Researcher: The surface this nanobody covers is a patch of strands and neighbouring loops on a WYL domain-containing protein from Paenibacillus.

The target sequence is MPSLQSNLSKYIGMAVVIIYQDRNDRITKRQILIQSVTPTHVRATCLESGGPRLFKLHNILAHEPVIRNAG

The starting nanobody is QVQLVETGGGLVQPGGSLRLSCAASGFTFSSSVMGWARQVPGKGLEWVSYIFPNGNTLYQDSVKGRFTISRDNAKSTVYLQMNSLKPEDTAVYYCATLYRSSSTGIFEASWGQGTQVTVSS

Modelled complex:
């Protein structure tokens, strides 16, 4: 199966929805704009707050692109 | 209906400047993320810059220091000031929005029709 790093790297500069397990083991839904992807982390900006975040790659449980409006 | 209309493209010599504008309607502009992407000939679509409602800006490394994104919420308009233009900046530039849908509360993406920028001697 393709790696998560490889899959997320296709969305650099694009918005995705992720399901993320934080350090308190809480499961959260985040909408982010991906800036870079490394073997261990994703650097992104949260769409809601505009704030920068660093996400541990292995804590990203699922991802989907933000829905494009067909207009 | 979301609409994004780009203007300001054209032909410019290397080292020159252009300012792109994008007039937006059909969504709450002041709470949206606005941005620019470009379609370089023979390549796929690549992102250029984004500006967030809080004023945070992002730039692709190849344009940092040369391009400046800005927004005017009163006019529902986003701009891209492009300085020190190079032939590799030649592309169709698209305005983009990531806006929160009023019906779902979830972010959605939309793109404009594009404006051609050609950097050539």
């Amino acid at each position: 199966m393709p790696s998560l790093q490889s899959n997320l790297s296709k969305y650099i500069g694009m918005a995705v929805v992720i399901i993320y397990q934080d350090r308190n083991d809480r499961i959260t839904k985040r909408q982010i704009l991906i800036q870079s992807v490394t073997p261990t982390h994703v650097r992104a900006t949260c769409l809601e707050s505009g704030g920068p975040r660093l996400f541990k790659l292995h804590n990203i449980l699922a991802h989907e692109p933000v829905i494009r409006n067909a207009g | 209906q979301v609409q994004l209309v780009e203007t300001g493209g054209g032909l410019v010599q290397p080292g020159g400047s252009l300012r792109l504008s994008c007039a937006a309607s059909g969504f709450t502009f002041s709470s949206s993320v606005m941005g620019w992407a470009r379609q370089v000939p023979g390549k796929g679509l690549e992102w250029v810059s984004y500006i967030f409602p809080n004023g945070n800006t992002l730039y692709q490394d190849s344009v940092k220091g040369r391009f400046t994104i800005s927004r005017d919420n009163a006019k529902s308009t986003v701009y891209l000031q492009m300085n020190s233009l190079k032939p590799e900046d030649t592309a169709v530039y698209y305005c983009a929005t990531l806006y929160r849908s009023s019906s779902t509360g979830i972010f959605e993406a939309s793109w404009g029709q594009g404006t051609q920028v050609t950097v050539s001697s």

How does the binder sit there?

Modeller: All structures and outcomes here are computed, not measured. Numbering is sequential along each chain, with no antibody scheme. The binder's CDR2 lies over target Leu33 and Thr45 and reaches Gly50. Its CDR3 meets target Ala15, Gln31, Leu47, Glu48 and the loop from Ile67 to Asn69.

Researcher: What does Phe52Ala, in the binder's CDR2, do?

Modeller: It is predicted to diminish binding sharply. Phe52 rests against target Leu33, Thr45, Leu47 and Gly50, and the variant has no reliable placement. A methyl group probably leaves this largely nonpolar patch uncovered.

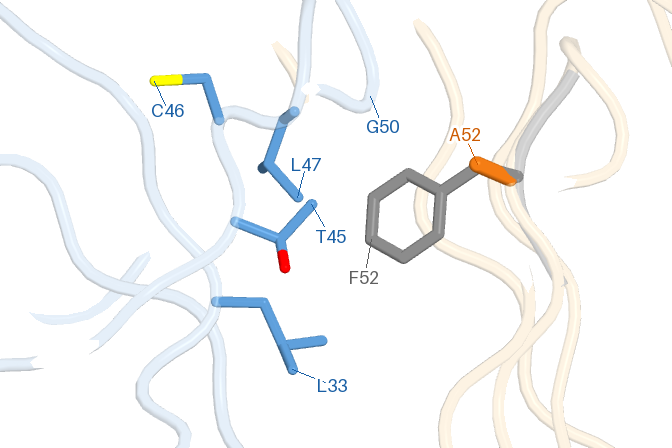
Phe52Ala laid onto the parent's pose near target Leu33, Thr45 and Leu47, with the old side chain gray, the new one orange and target residues blue. Here and below, any dashes link polar atoms that lie close in one sampled model; only those that persist from model to model count as bonds in the text.

Researcher: And Leu58Phe, also in CDR2?

Modeller: Computed binding goes down steeply. Leu58 leans on target Gln35, and a rigid ring may not fit there, though the variant's position is too uncertain to show a clash.

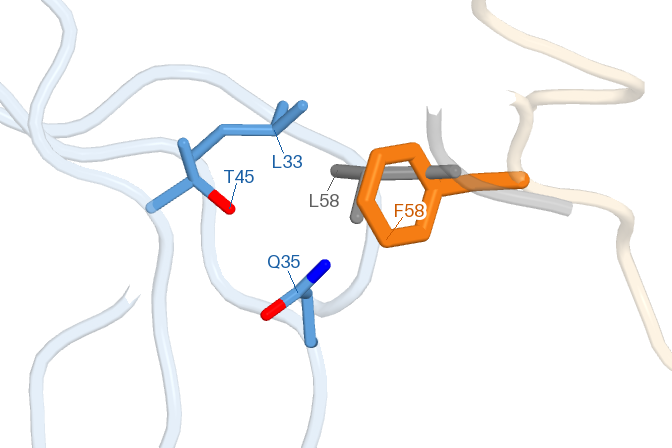
Leu58Phe beside target Leu33, Gln35 and Thr45.

Researcher: What about Tyr99Ser with Arg100Asn, in CDR3?

Modeller: The pair scores far below the parent sequence, with no dependable arrangement. Tyr99 hydrogen-bonds to target Asn69, and Arg100 forms a salt bridge with target Glu48. Both replacements are shorter and asparagine is uncharged, so either could be responsible.

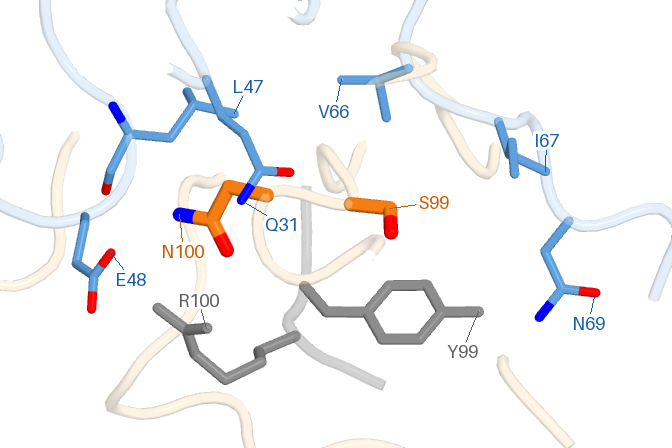
Tyr99Ser and Arg100Asn laid onto the parent's pose near target Glu48 and Asn69.

Researcher: How does Phe52Trp fare?

Modeller: It is predicted to diminish binding greatly, and how it docks is unresolved. Tryptophan is still aromatic, but its larger ring system may not fit where phenylalanine lies against target Leu33 and Leu47.

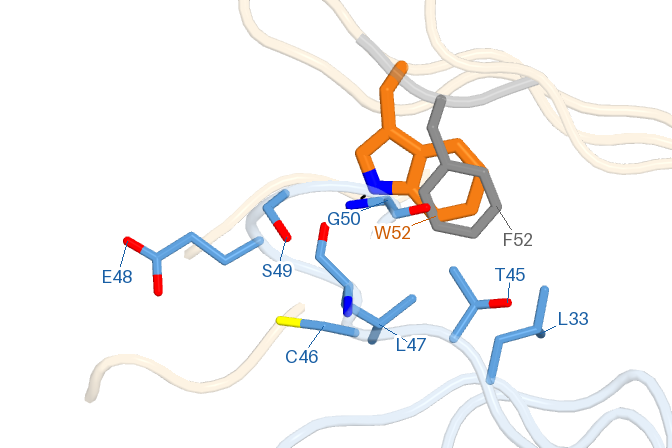
Phe52Trp among target Leu33, Thr45, Leu47 and Gly50.

Researcher: And Phe52Val?

Modeller: It scores far below the parent sequence, again without a trustworthy placement. Valine is hydrophobic but probably too short to span target Leu33 to Gly50. With alanine and tryptophan, this suggests the patch favors phenylalanine's size and shape.

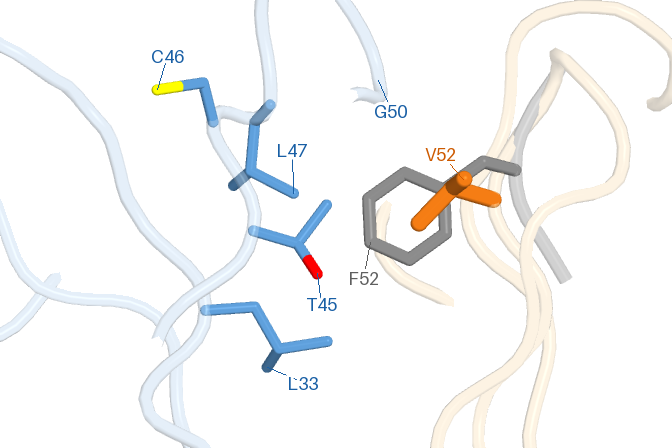
Phe52Val facing target Leu33, Thr45, Leu47 and Gly50.

Researcher: What happens with Tyr50Arg, in CDR2?

Modeller: Computed binding goes down a long way. Tyr50 hydrogen-bonds to the backbone of target Gly13 and touches target Leu33. Arginine can donate hydrogen bonds, but plausibly suits that leucine less well than a ring does. Its own contacts remain uncertain.

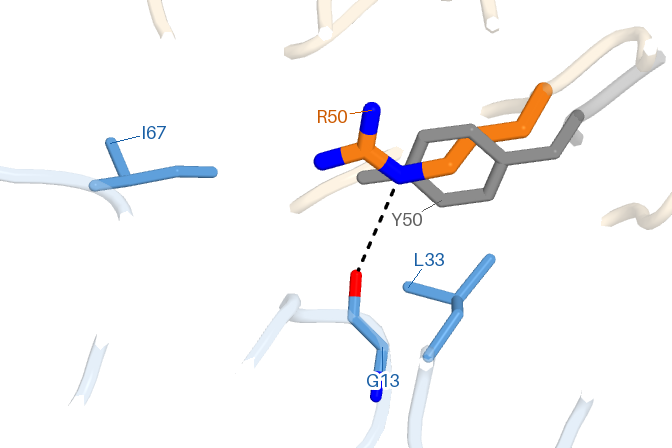
Tyr50Arg near target Gly13, Leu33 and Ile67.

Researcher: What of Ala109Gln, in CDR3?

Modeller: It scores about level with the parent sequence, so alanine stays. Both residues make backbone-to-backbone hydrogen bonds with target Ile67 and Asn69, which may explain the tolerance. Alanine's contact with target Arg68 is lost, while binder framework Trp47 gains one with target Ile12.

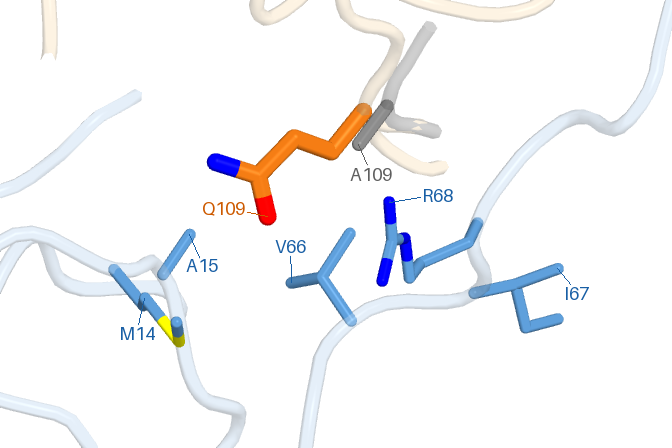
Ala109Gln alongside target Val66, Ile67 and Arg68.

Researcher: And Asn54Tyr in CDR2 with Phe107Ile in CDR3?

Modeller: Together they are predicted to diminish binding severely, leaving the complex ill-defined. Asn54 hydrogen-bonds to the backbone of target Ser49. Phe107 lies against target Gln31, Leu47 and Glu48, and its backbone bonds to Gln31. Replacing a small amide or removing the ring could each be costly.

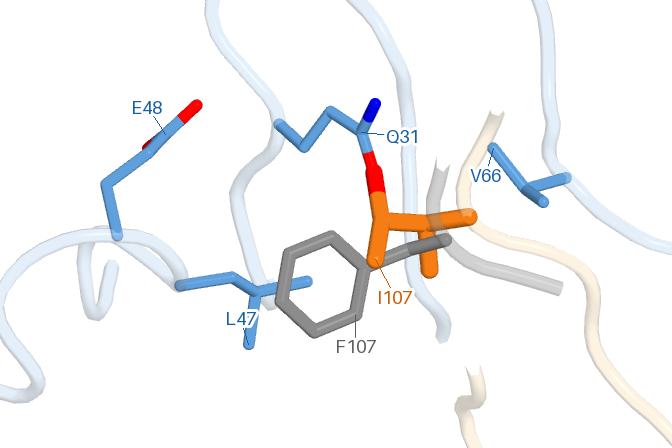
Phe107Ile near target Gln31, Leu47, Glu48 and Val66.

Researcher: What does Leu98Gly do in CDR3?

Modeller: Computed binding goes down heavily, and no convincing placement emerges. Leu98 makes a nonpolar contact with target Ala15. Glycine has no side chain to supply it and may also loosen the loop.

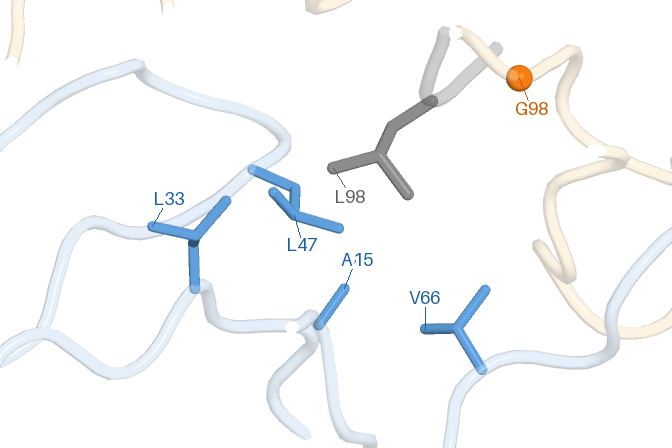
Leu98Gly laid onto the parent's pose near target Ala15, Leu33, Leu47 and Val66.

Researcher: How about Leu98Asn with Ala109Leu?

Modeller: This variant scores far below the parent sequence, and its contacts cannot be trusted. It puts a polar amide where leucine meets target Ala15, and branched bulk beside the backbone bonds to target Ile67 and Asn69. Either might disturb the fit.

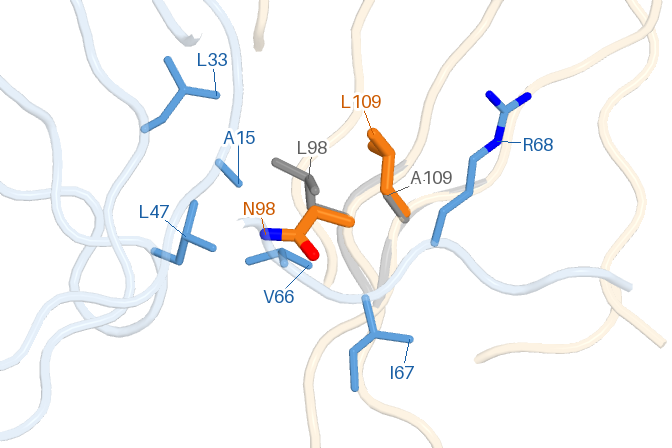
Leu98Asn and Ala109Leu laid onto the parent's pose near target Ala15, Ile67 and Arg68.

Researcher: And Tyr50Met with Ala109Arg?

Modeller: A large predicted drop in binding follows, with no settled arrangement. Methionine lacks the hydroxyl that tyrosine offers target Gly13, and arginine could bring positive charge near target Arg68. Their effects cannot be separated.

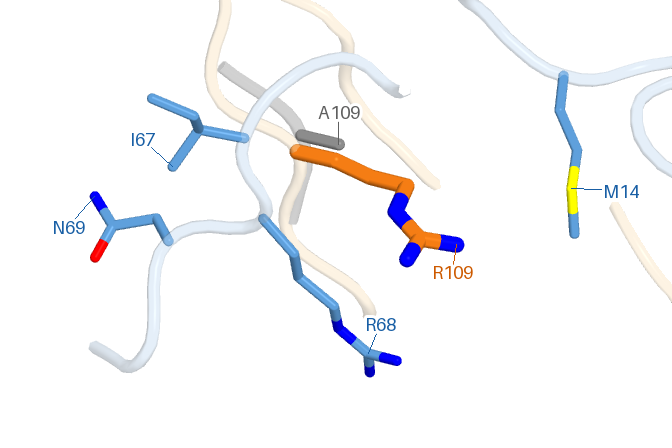
Ala109Arg laid onto the parent's pose near target Ile67, Arg68 and Asn69.

Researcher: What about Phe107Leu?

Modeller: It is predicted to diminish binding markedly, and its docking is uncertain. Leucine keeps the nonpolar character, so the flat ring against target Gln31 and Leu47 seems to matter.

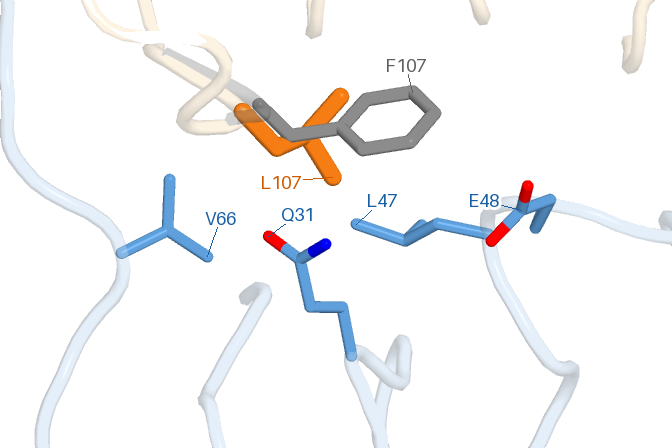
Phe107Leu laid onto the parent's pose near target Gln31, Leu47 and Glu48.

Researcher: And Leu98Val?

Modeller: It scores far below the parent sequence, without a reliable complex. Valine is shorter and branches nearer the backbone, so it may not reach target Ala15 as leucine does.

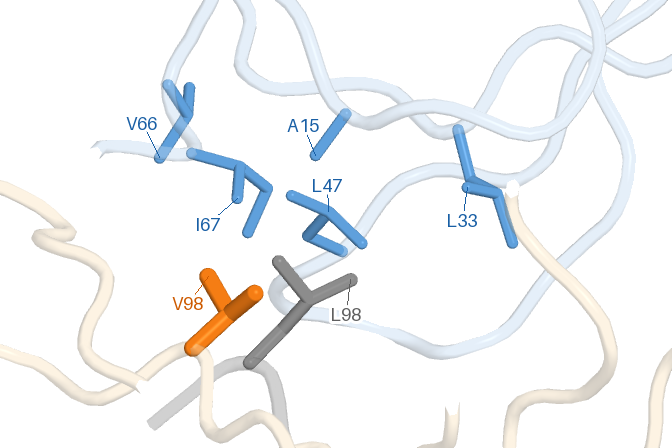
Leu98Val near target Ala15, Leu33, Leu47 and Val66.

Researcher: What comes of Asn54His with Leu98Phe?

Modeller: Computed binding goes down sharply, and the placement is unclear. Histidine may miss asparagine's bond to target Ser49, or phenylalanine may crowd target Ala15. The variant cannot tell us which.

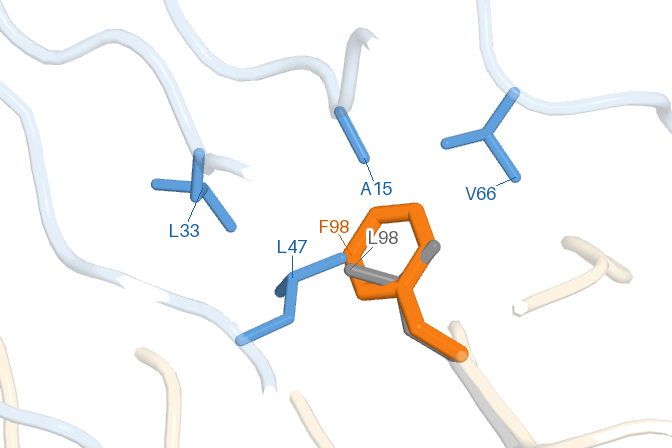
Leu98Phe near target Ala15, Leu33, Leu47 and Val66.

Researcher: How does Glu108Tyr, in CDR3, fare?

Modeller: It is predicted to boost binding, and this variant becomes the parent sequence. Glutamate's hydrogen bond to target Asn69 gives way to tyrosine resting on target Ile67, and binder Gly105 gains a backbone hydrogen bond to target Gln31. Covering the isoleucine is probably worth more than the lost polar contact.

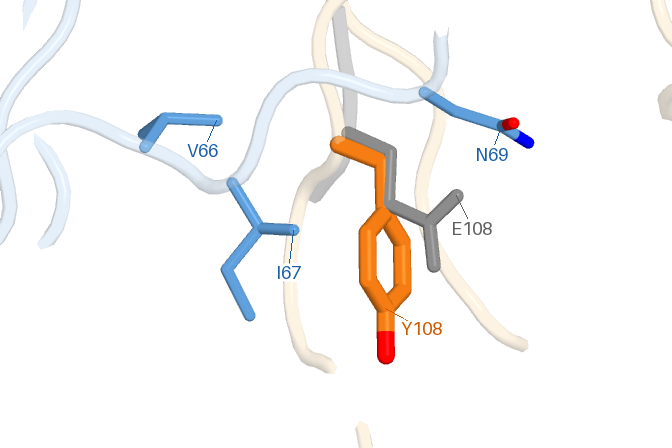
Glu108Tyr beside target Val66, Ile67 and Asn69.

Researcher: And Phe107Tyr on that parent sequence?

Modeller: It scores above it and is carried forward. The ring still meets target Gln31 and Leu47, and the backbone bond to Gln31 remains. Contact shifts from target Glu48 to Val66, and a hydrogen bond to the Leu47 backbone appears. The hydroxyl seems to add an anchor while preserving the ring that leucine lacks.

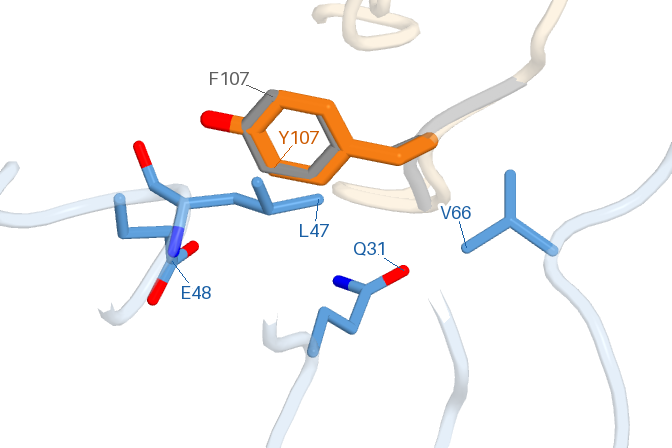
Phe107Tyr among target Gln31, Leu47, Glu48 and Val66.

Researcher: What does Ala109Leu do by itself?

Modeller: Computed binding goes down steeply, with no dependable placement. Leucine may disturb the backbone pairing with target Ile67 and Asn69. Since glutamine is tolerated in the starting design, branching is a likelier cause than size, but the contacts do not settle it.

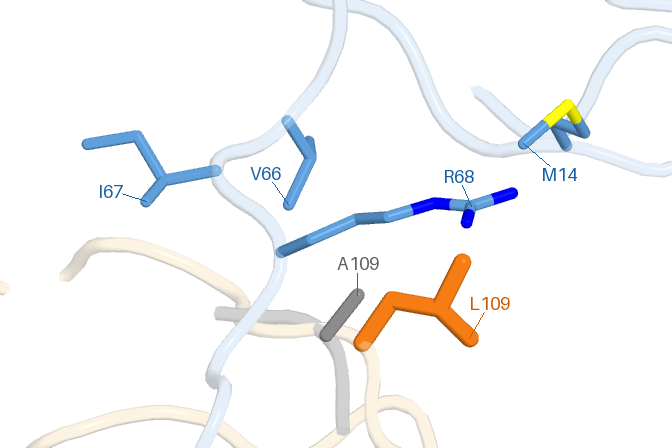
Ala109Leu alongside target Met14, Val66, Ile67 and Arg68.

Researcher: And Asn54Gln with Ile106Val, in CDR2 and CDR3?

Modeller: The pair is predicted to boost binding, and both join the parent sequence. Glutamine keeps the hydrogen bond to the backbone of target Ser49, lies against that residue and also bonds to the backbone of target Glu48. Ile106 only grazes target Gln31 and Ile67, and valine just brushes Gln31. The longer amide is a plausible explanation, but neither substitution is isolated.

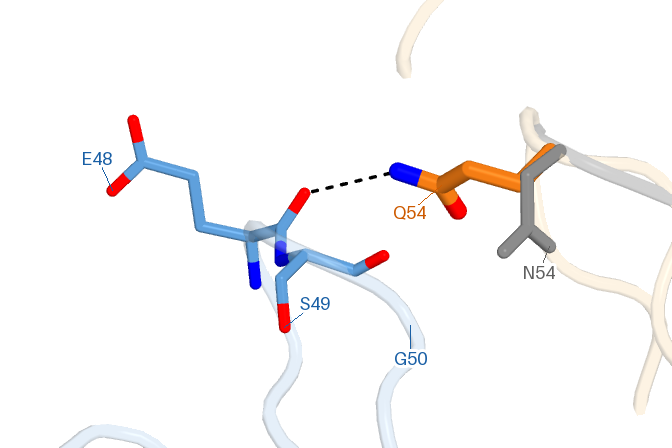
Asn54Gln beside target Glu48, Ser49 and Gly50.

Researcher: What about Leu98Ile with Ala109Leu?

Modeller: The variant scores far below the parent sequence, and its arrangement is unresolved. Isoleucine could alter the fit against target Ala15, but Ala109Leu, at the backbone pairing with target Ile67 and Asn69, already causes a large predicted loss alone. Isoleucine's own effect is unknown.

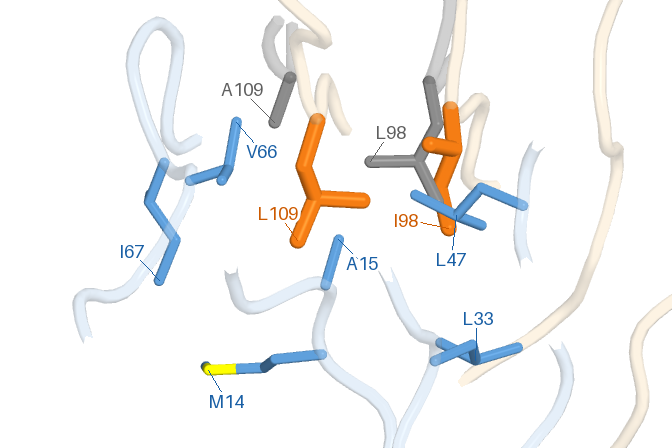
Leu98Ile and Ala109Leu near target Ala15, Val66 and Ile67.

Researcher: Which design is best overall?

Modeller: The one carrying Asn54Gln, Ile106Val, Phe107Tyr and Glu108Tyr. It scores far above the start, although its predicted interface is only moderately confident.

Its sequence is QVQLVETGGGLVQPGGSLRLSCAASGFTFSSSVMGWARQVPGKGLEWVSYIFPQGNTLYQDSVKGRFTISRDNAKSTVYLQMNSLKPEDTAVYYCATLYRSSSTGVYYASWGQGTQVTVSS

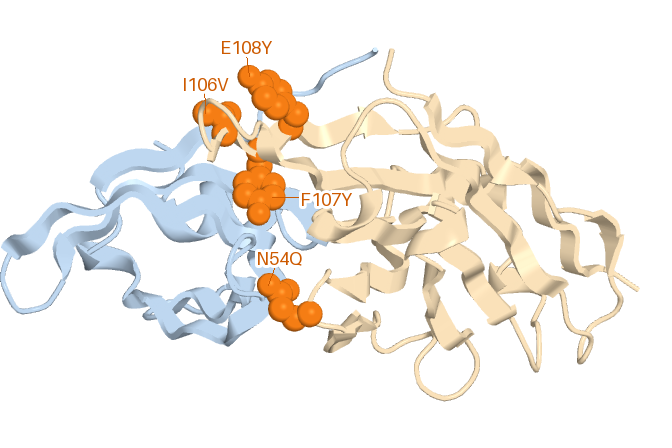
The whole final complex, with the target pale blue, the binder pale orange and side chains that differ from the start as orange spheres.

Researcher: So what does this target want from a binder?

Modeller: The predictions favor closely fitted nonpolar side chains, bordered by hydrogen bonds to the target's backbone. In CDR2, that means Phe52 over target Leu33 and Leu47, Tyr50 reaching target Gly13, Leu58 against target Gln35, and probably glutamine at 54 for the backbone of target Glu48 and Ser49.

In CDR3, they favor Leu98 against target Ala15, Tyr107 at target Gln31 and Leu47, and Tyr108 over target Ile67. Alanine at 109 preserves the backbone pairing with target Ile67 and Asn69. Tyr99 and Arg100, serving target Asn69 and Glu48, are supported only as a pair.

They disfavor shrinking or enlarging binder Phe52, shortening Leu98, and placing arginine at 50, phenylalanine at 58, or leucine at 107 or 109. On this surface, being hydrophobic appears insufficient unless the shape also matches.